Changing a nanobody's interface with a VOC domain-containing protein

The nanobody covered a patch of the target made mostly of loops, bordered by helix and strand, where hydrophobic side chains, charged groups and glycine backbone lay close together. All structures and binding effects described here were computed, not measured.

Target sequence: MAFVRYLVFDVEKSVKFYTSLLGFELKKNFGRFAMITKDDLEIWVSGPETTGAMPMPNGDKPVPGGWNRIVVVVENINETVDRLKSEGVVFLNEVLSGVGGSQVLIEDPSGNPIEIFEWAKRS

Starting nanobody: DVQLVESGGGLVQPGGSLRLSCAASESIFSRGLAAWYRQGPGEQRELVAVILADGATYYADSVKGRFTISRDNAKNMVYLLMSNLRPEDTAVYYCNRARREPWGQGTQVTVSS

The predicted pose of the binder on its target:
């Protein structure tokens, strides 16, 4: 079994974002750490004072950001984009379409990228 | 392309103050977080301060109580007010939304007696 750890600056704000806007459910909240789920995916939301955020031996402290991301599949990417824009969500680009489907990148409250994706139709 | 221009650095004595500014070529701070990072000689870039979209702020322990991050969304500007500066604060300071490209040139802060 595998899980995804996401570093965040504020656990409560992050849980609210994922549960209110992206269809996640709160599994358990420990304060500085929380578990959220969507379908078979579980994300470990880790605040700044968790073990997962401690400095490396070379002094490098893990922080939110980077380009690795989850992919949230939606039925209609344009409707999702319109809804998320109305909520003030930050978009990193515009919808890009390819042979496999359409995608766009958003940011969570801590600057972690999330990919919104719609499969191409089989017609 | 987005361009980030940091300014306001300089040479200052211990205990002094400086105010750094960050200008972005586009409205990249208006709805998201903004942050300041710094890089000392031979060190990796470290997070110094963050301001979230709703105004909540977070600071590295080494600067807490001495530094204040703020922004002016209308001007697309981010600021770092640094007080009670110490030699350990000597670094090149950078602004960014996240720890990703592009980076600006940064602004040098040197704290020396």
């Amino acid at each position: 079994m595998a899980f995804v750890r996401y570093l965040v600056f504020d656990v409560e704000k992050s849980v609210k974002f994922y549960t209110s806007l992206l269809g996640f459910e709160l599994k358990k909240n420990f304060g500085r750490f929380a578990m959220i789920t969507k379908d078979d995916l579980e994300i470990w939301v880790s605040g700044p004072e968790t073990t997962g955020a401690m400095p490396m031996p070379n002094g490098d402290k893990p922080v939110p950001g980077g380009w690795n991301r989850i992919v949230v599949v939606v039925e209609n990417i344009n409707e999702t984009v319109d809804r998320l824009k109305s909520e003030g969500v930050v978009f990193l680009n515009e919808v890009l379409s390819g042979v496999g489907g359409s995608q766009v990148l958003i940011e969570d409250p801590s600057g972690n990228p999330i990919e919104i994706f719609e499969w191409a139709k089989r017609s | 392309d987005v361009q980030l221009v940091e300014s306001g650095g300089g040479l200052v004595q211990p205990g002094g103050s400086l105010r750094l500014s960050c200008a972005a070529s586009e409205s990249i701070f208006s709805r998201g977080l903004a942050a300041w990072y710094r890089q000392g000689p031979g060190e990796q870039r470290e997070l110094v301060a963050v301001i979230l979209a709703d105004g909540a702020t977070y600071y590295a322990d080494s600067v807490k109580g001495r530094f204040t991050i703020s922004r002016d969304n209308a001007k697309n500007m981010v600021y770092l007010l640094m007080s009670n500066l110490r030699p350990e604060d000597t670094a090149v300071y950078y602004c960014n939304r996240a720890r990703r490209e592009p980076w600006g040139q940064g602004t040098q802060v040197t704290v020396s007696s």

Residues are numbered sequentially along each chain, without an antibody numbering scheme. Every change was made in the nanobody, and each variant was built on and compared with the best design so far, called the current lead.

The first variant, R97K, changed a CDR3 arginine that formed a salt bridge with target Glu107. It was predicted to be tolerated, ranking about level with the starting design, which remained the lead. Lysine kept the positive charge and the bridge, although nanobody Arg99 lost contact with target Val63.

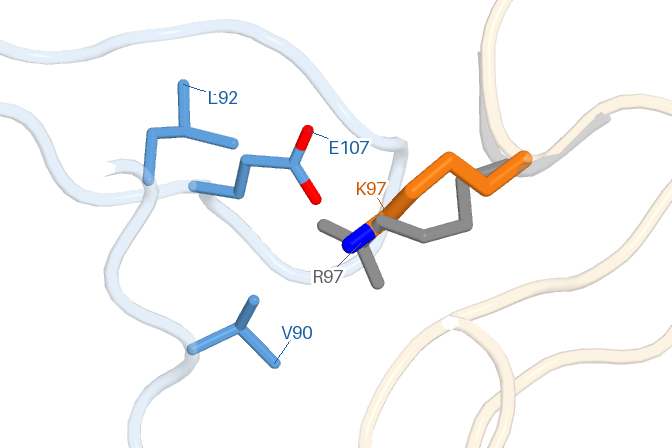
R97K near target Val90, Leu92 and Glu107, with the old side chain gray, the new one orange and target residues blue. Here and below, any dashes link polar atoms that lie close in one sampled model; the discussion ignores those that don't recur across predictions.

R97N replaced the same bridging arginine with a shorter, neutral residue. This variant was a poorer predicted binder and yielded no reliable pose. Asparagine cannot form a salt bridge, which probably accounted for the decline.

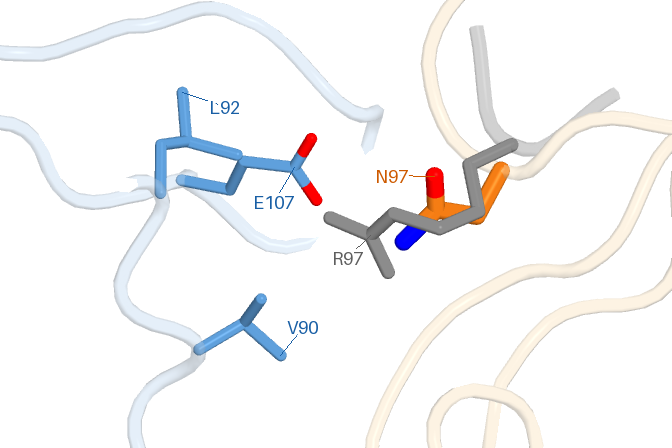
R97N near target Val90, Leu92 and Glu107.

R99K changed a CDR3 arginine that paired with target Asp60 and lay against Val63. The variant was predicted to bind better and became the current lead. Lysine kept both interactions, while neighboring Ala98 gained a backbone hydrogen bond with target Gly66 and contact with Gly111. The slimmer side chain may have let the loop settle closer.

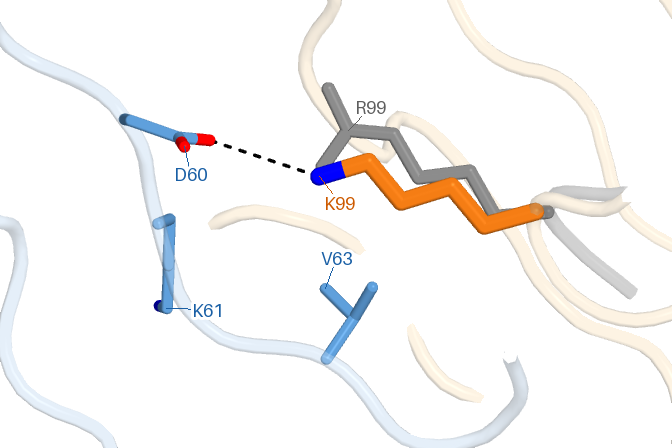
R99K near target Asp60, Lys61 and Val63.

In CDR2, D54E lengthened an aspartate that touched target Lys13 and formed a salt bridge with it. The change was predicted to be damaging. Glutamate made the same contacts, so these did not explain the result.

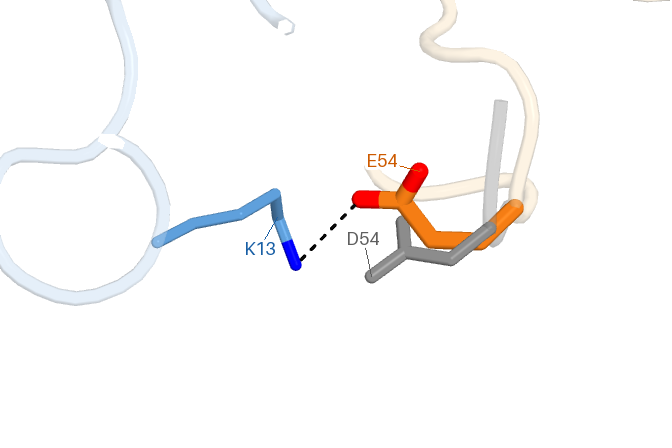
D54E near target Lys13.

R97E reversed the charge of the residue paired with target Glu107. The variant was predicted to bind worse, and its position on the target was uncertain. Placing one carboxylate near another probably turned attraction into repulsion.

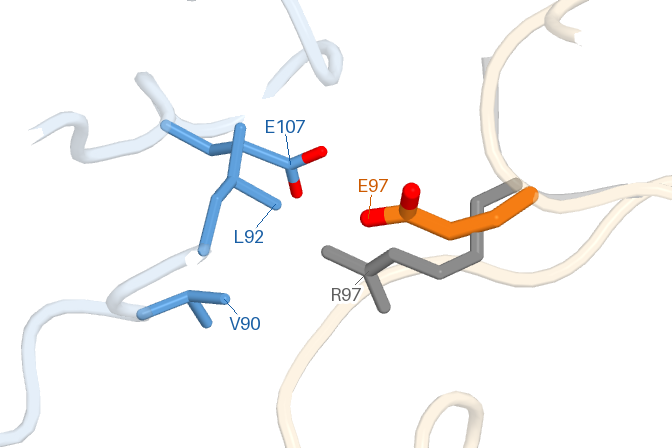
R97E near target Val90, Leu92 and Glu107.

R31A and Y58P were made together. In the lead, Arg31 of CDR1 only grazed target Val90, while Tyr58 of CDR2 rested against target Phe9 and Pro48. The pair gave a poorer predicted binder with no dependable pose. Losing the aromatic ring and constraining the backbone with proline was a plausible cause, but neither change was tested alone.

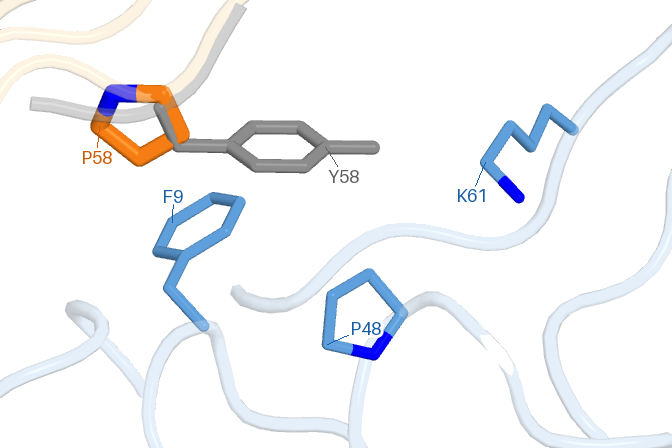
Y58P near target Phe9, Pro48 and Lys61.

R97P put proline in place of the arginine that bridged to target Glu107. This was predicted to be highly damaging, and the complex could not be modelled with confidence. Proline removed the charge and may also have distorted the base of CDR3.

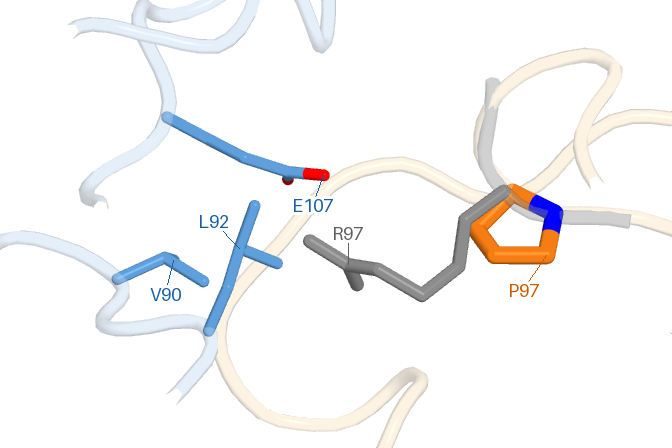
R97P near target Val90, Leu92 and Glu107.

V50I added a methyl group to a CDR2 valine that sat against target Phe9. The variant was predicted to bind worse. With no trustworthy pose, the reason stayed uncertain, though there may have been too little room beside the ring.

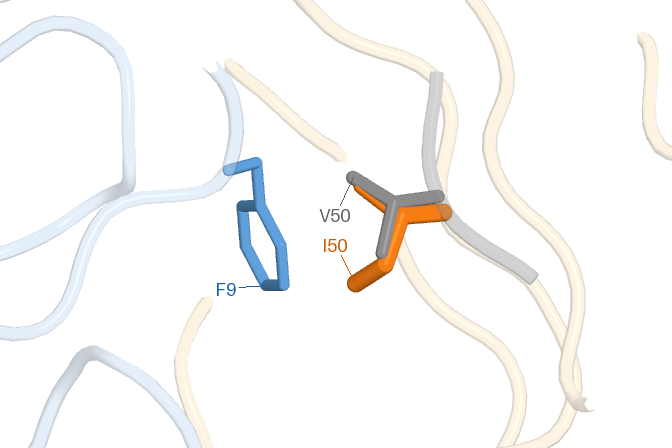
V50I near target Phe9.

L52N and R100S came as a pair. Leu52 of CDR2 touched target Phe9. Arg100 of CDR3 hydrogen-bonded to the backbone of target Gly66 and Gly111, lay against Gly66 and Trp67, and formed a salt bridge with Glu107. The variant was a far poorer predicted binder and had no convincing pose. Serine could hardly replace arginine's reach and charge, and asparagine is less suited than leucine to an aromatic neighbor, so either or both could have been responsible.

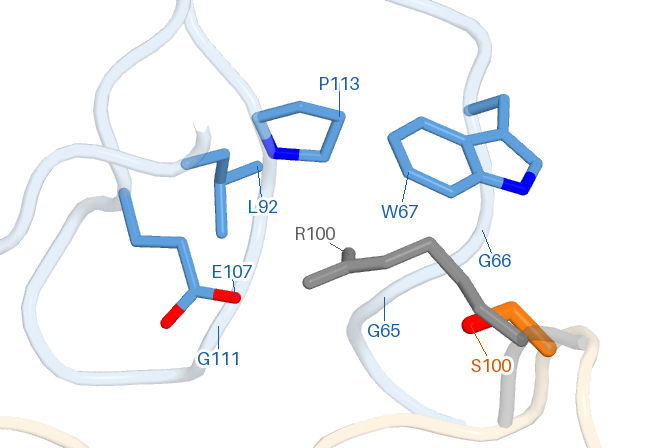
R100S, laid onto the earlier design's pose, near target Gly66, Trp67, Glu107 and Gly111.

L33I changed a CDR1 leucine that, in the current lead, contacted target Ser110. It was predicted to be advantageous, and this variant took over as lead. Isoleucine touched Phe9 as well as Ser110. Branching closer to the backbone may have fitted the same hydrophobic bulk more neatly into this space.

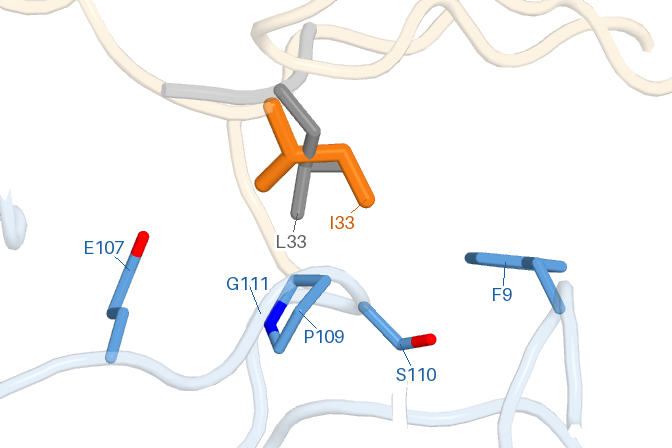
L33I near target Phe9, Pro109, Ser110 and Gly111.

K99R restored the original arginine, alongside E101I. By then Lys99 only brushed target Val63 and Gly66, and Glu101 of CDR3 had no consistent target contact. The combination was predicted to bind worse. Arg99 lay against Val63 and hydrogen-bonded to its backbone, while Ile101 stayed clear of the target. Nanobody Ile33 gained contact with target Gly111 and Arg100 a backbone hydrogen bond to Trp67, but Asp54 lost its packing against Lys13. Added contacts thus did not guarantee improvement. The outcome agreed with the earlier preference for lysine, although E101I could have contributed.

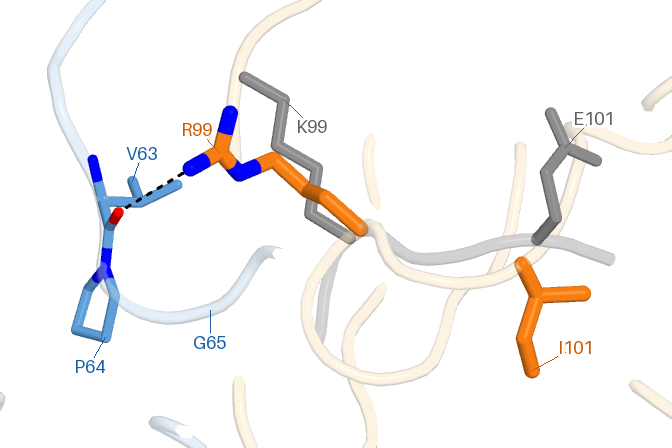
K99R and E101I, with target Val63, Pro64 and Gly65.

G32P changed a CDR1 glycine that lay just within reach of target Val90. The variant was predicted to bind much worse. Proline touched Val90 just as lightly, so contacts offered no explanation. The loop may have needed a backbone shape that proline could not adopt.

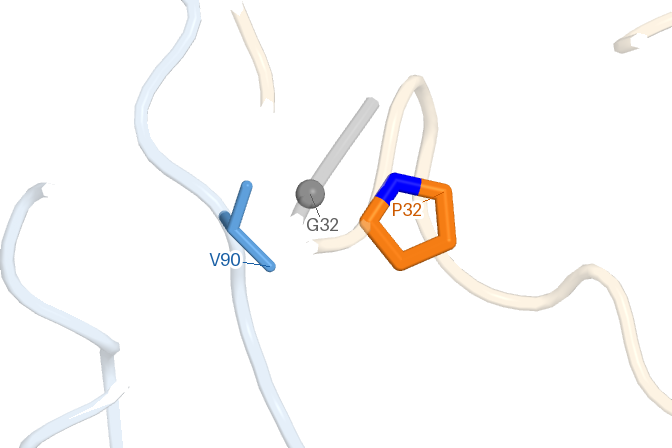
G32P near target Val90.

A56D was combined with E101G. Ala56 of CDR2 made marginal contact with target Lys13, and Glu101 had no steady partner. The result was a better predicted binder and became the current lead. Asp56 formed a salt bridge with Lys13, though it also approached the like charge of target Asp10, and Gly101 made no lasting contact. Nanobody Gln44 and Asp54 stopped packing against target Asp60 and Lys13, respectively, and Ala98 lost its hydrogen bond to Gly66. The new bridge may have outweighed these losses, but its effect could not be separated from that of E101G.

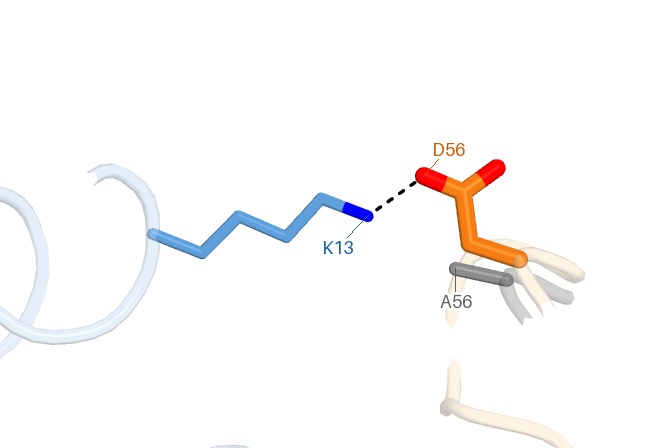
A56D near target Lys13.

I33G removed the side chain that rested on target Phe9 and Ser110. The change was predicted to be severely damaging. Glycine made no steady target contact, and although Ala98 regained its hydrogen bond to target Gly66, this apparently could not make up for the missing hydrophobic bulk.

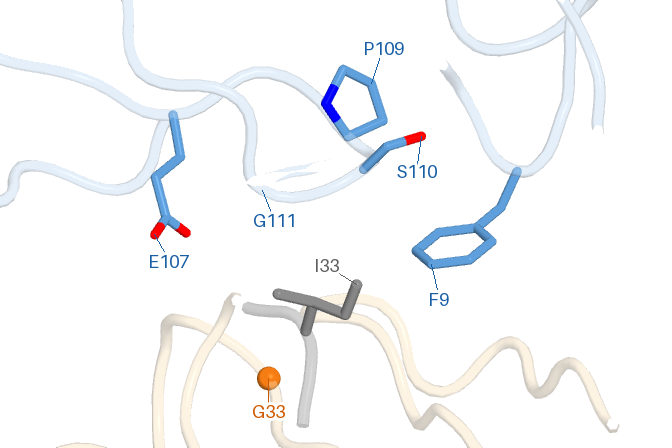
I33G near target Phe9, Pro109, Ser110 and Gly111.

A98G trimmed a CDR3 alanine that skimmed target Gly65 and Gly111. Predicted to bind better, this variant became the current lead. Gly98 had no consistent target contact, and Ile33 no longer touched Phe9, so the contacts did not account for the gain. Extra backbone freedom may have helped the neighboring basic residues to sit well.

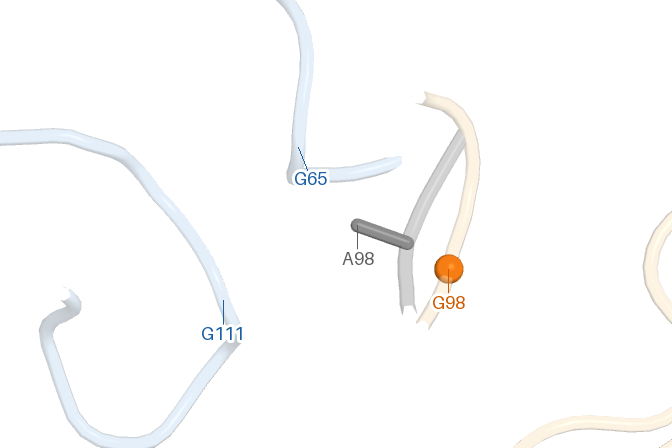
A98G near target Gly65 and Gly111.

R97G removed the side chain paired with target Glu107. This variant was a much poorer predicted binder. Gly97 made no stable contact, and nanobody Arg100 lost a hydrogen bond to the backbone of target Gly65. Arg97 therefore seemed to support the surrounding loop as well as supply a charge.

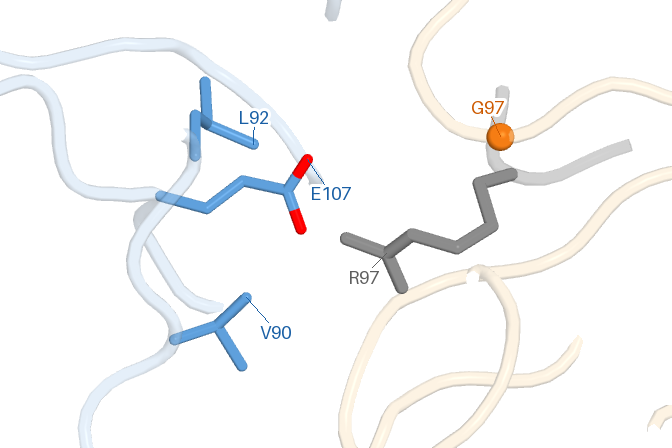
R97G near target Val90, Leu92 and Glu107.

R97K was then tried on the current lead, where Arg97 still bridged to target Glu107. This time it was predicted to be highly damaging. Lysine scarcely reached Glu107, and Arg100 again lost its hydrogen bond to Gly65, although Ile33 regained contact with Phe9. The intervening changes may have repositioned the loop so that arginine's longer reach was needed. A change tolerated in one background did not transfer to another.

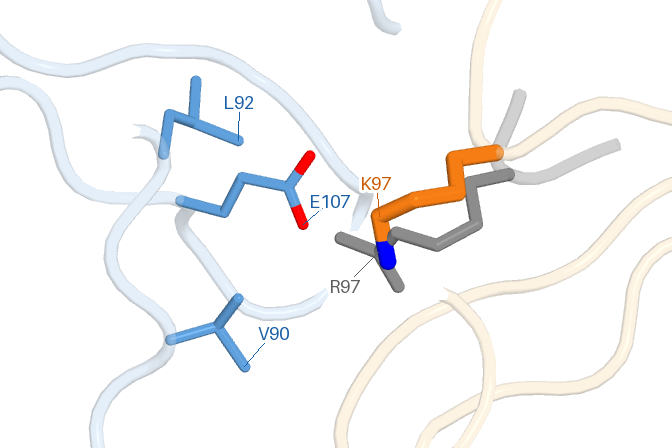
R97K in the later lead, near target Val90, Leu92 and Glu107.

The best design overall was the lead that emerged from A98G, carrying L33I, A56D, A98G, R99K and E101G. It was a far better predicted binder than the starting nanobody, and its interface was modelled with confidence.

Final nanobody: DVQLVESGGGLVQPGGSLRLSCAASESIFSRGIAAWYRQGPGEQRELVAVILADGDTYYADSVKGRFTISRDNAKNMVYLLMSNLRPEDTAVYYCNRGKRGPWGQGTQVTVSS

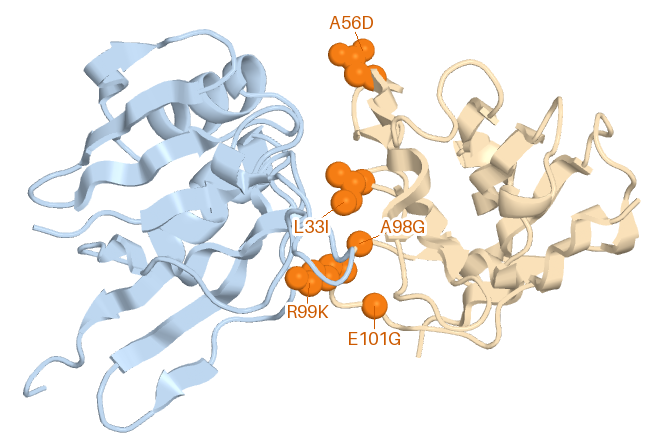
The final complex, with the target pale blue, the nanobody pale orange and the side chains that differ from the start as orange spheres.

Against this target, the predictions favored a basic CDR3. Arg97 and Arg100 both paired with target Glu107, and Arg100 also lay against Trp67 and hydrogen-bonded to the backbone of Gly65, Gly66 and Gly111. Glycine was preferred to alanine at nanobody position 98, and lysine to arginine at 99, beside target Val63 and Gly65.

Around target Phe9, the favored design kept hydrophobic and aromatic side chains: framework Leu47, Val50, Leu52 and Tyr58, the last also hydrogen-bonding to target Asp10. Isoleucine suited position 33, against target Ser110. Target Lys13 was met by short acidic side chains at 54 and 56, though Asp56 was only tested together with Gly101.

The predictions argued against replacing Arg97, even with lysine in the final background, and against lengthening Val50 or Asp54, removing the side chain at 33, or putting proline at 32. Leu52, Tyr58 and Arg100 also seemed worth keeping, although each was changed only as part of a pair.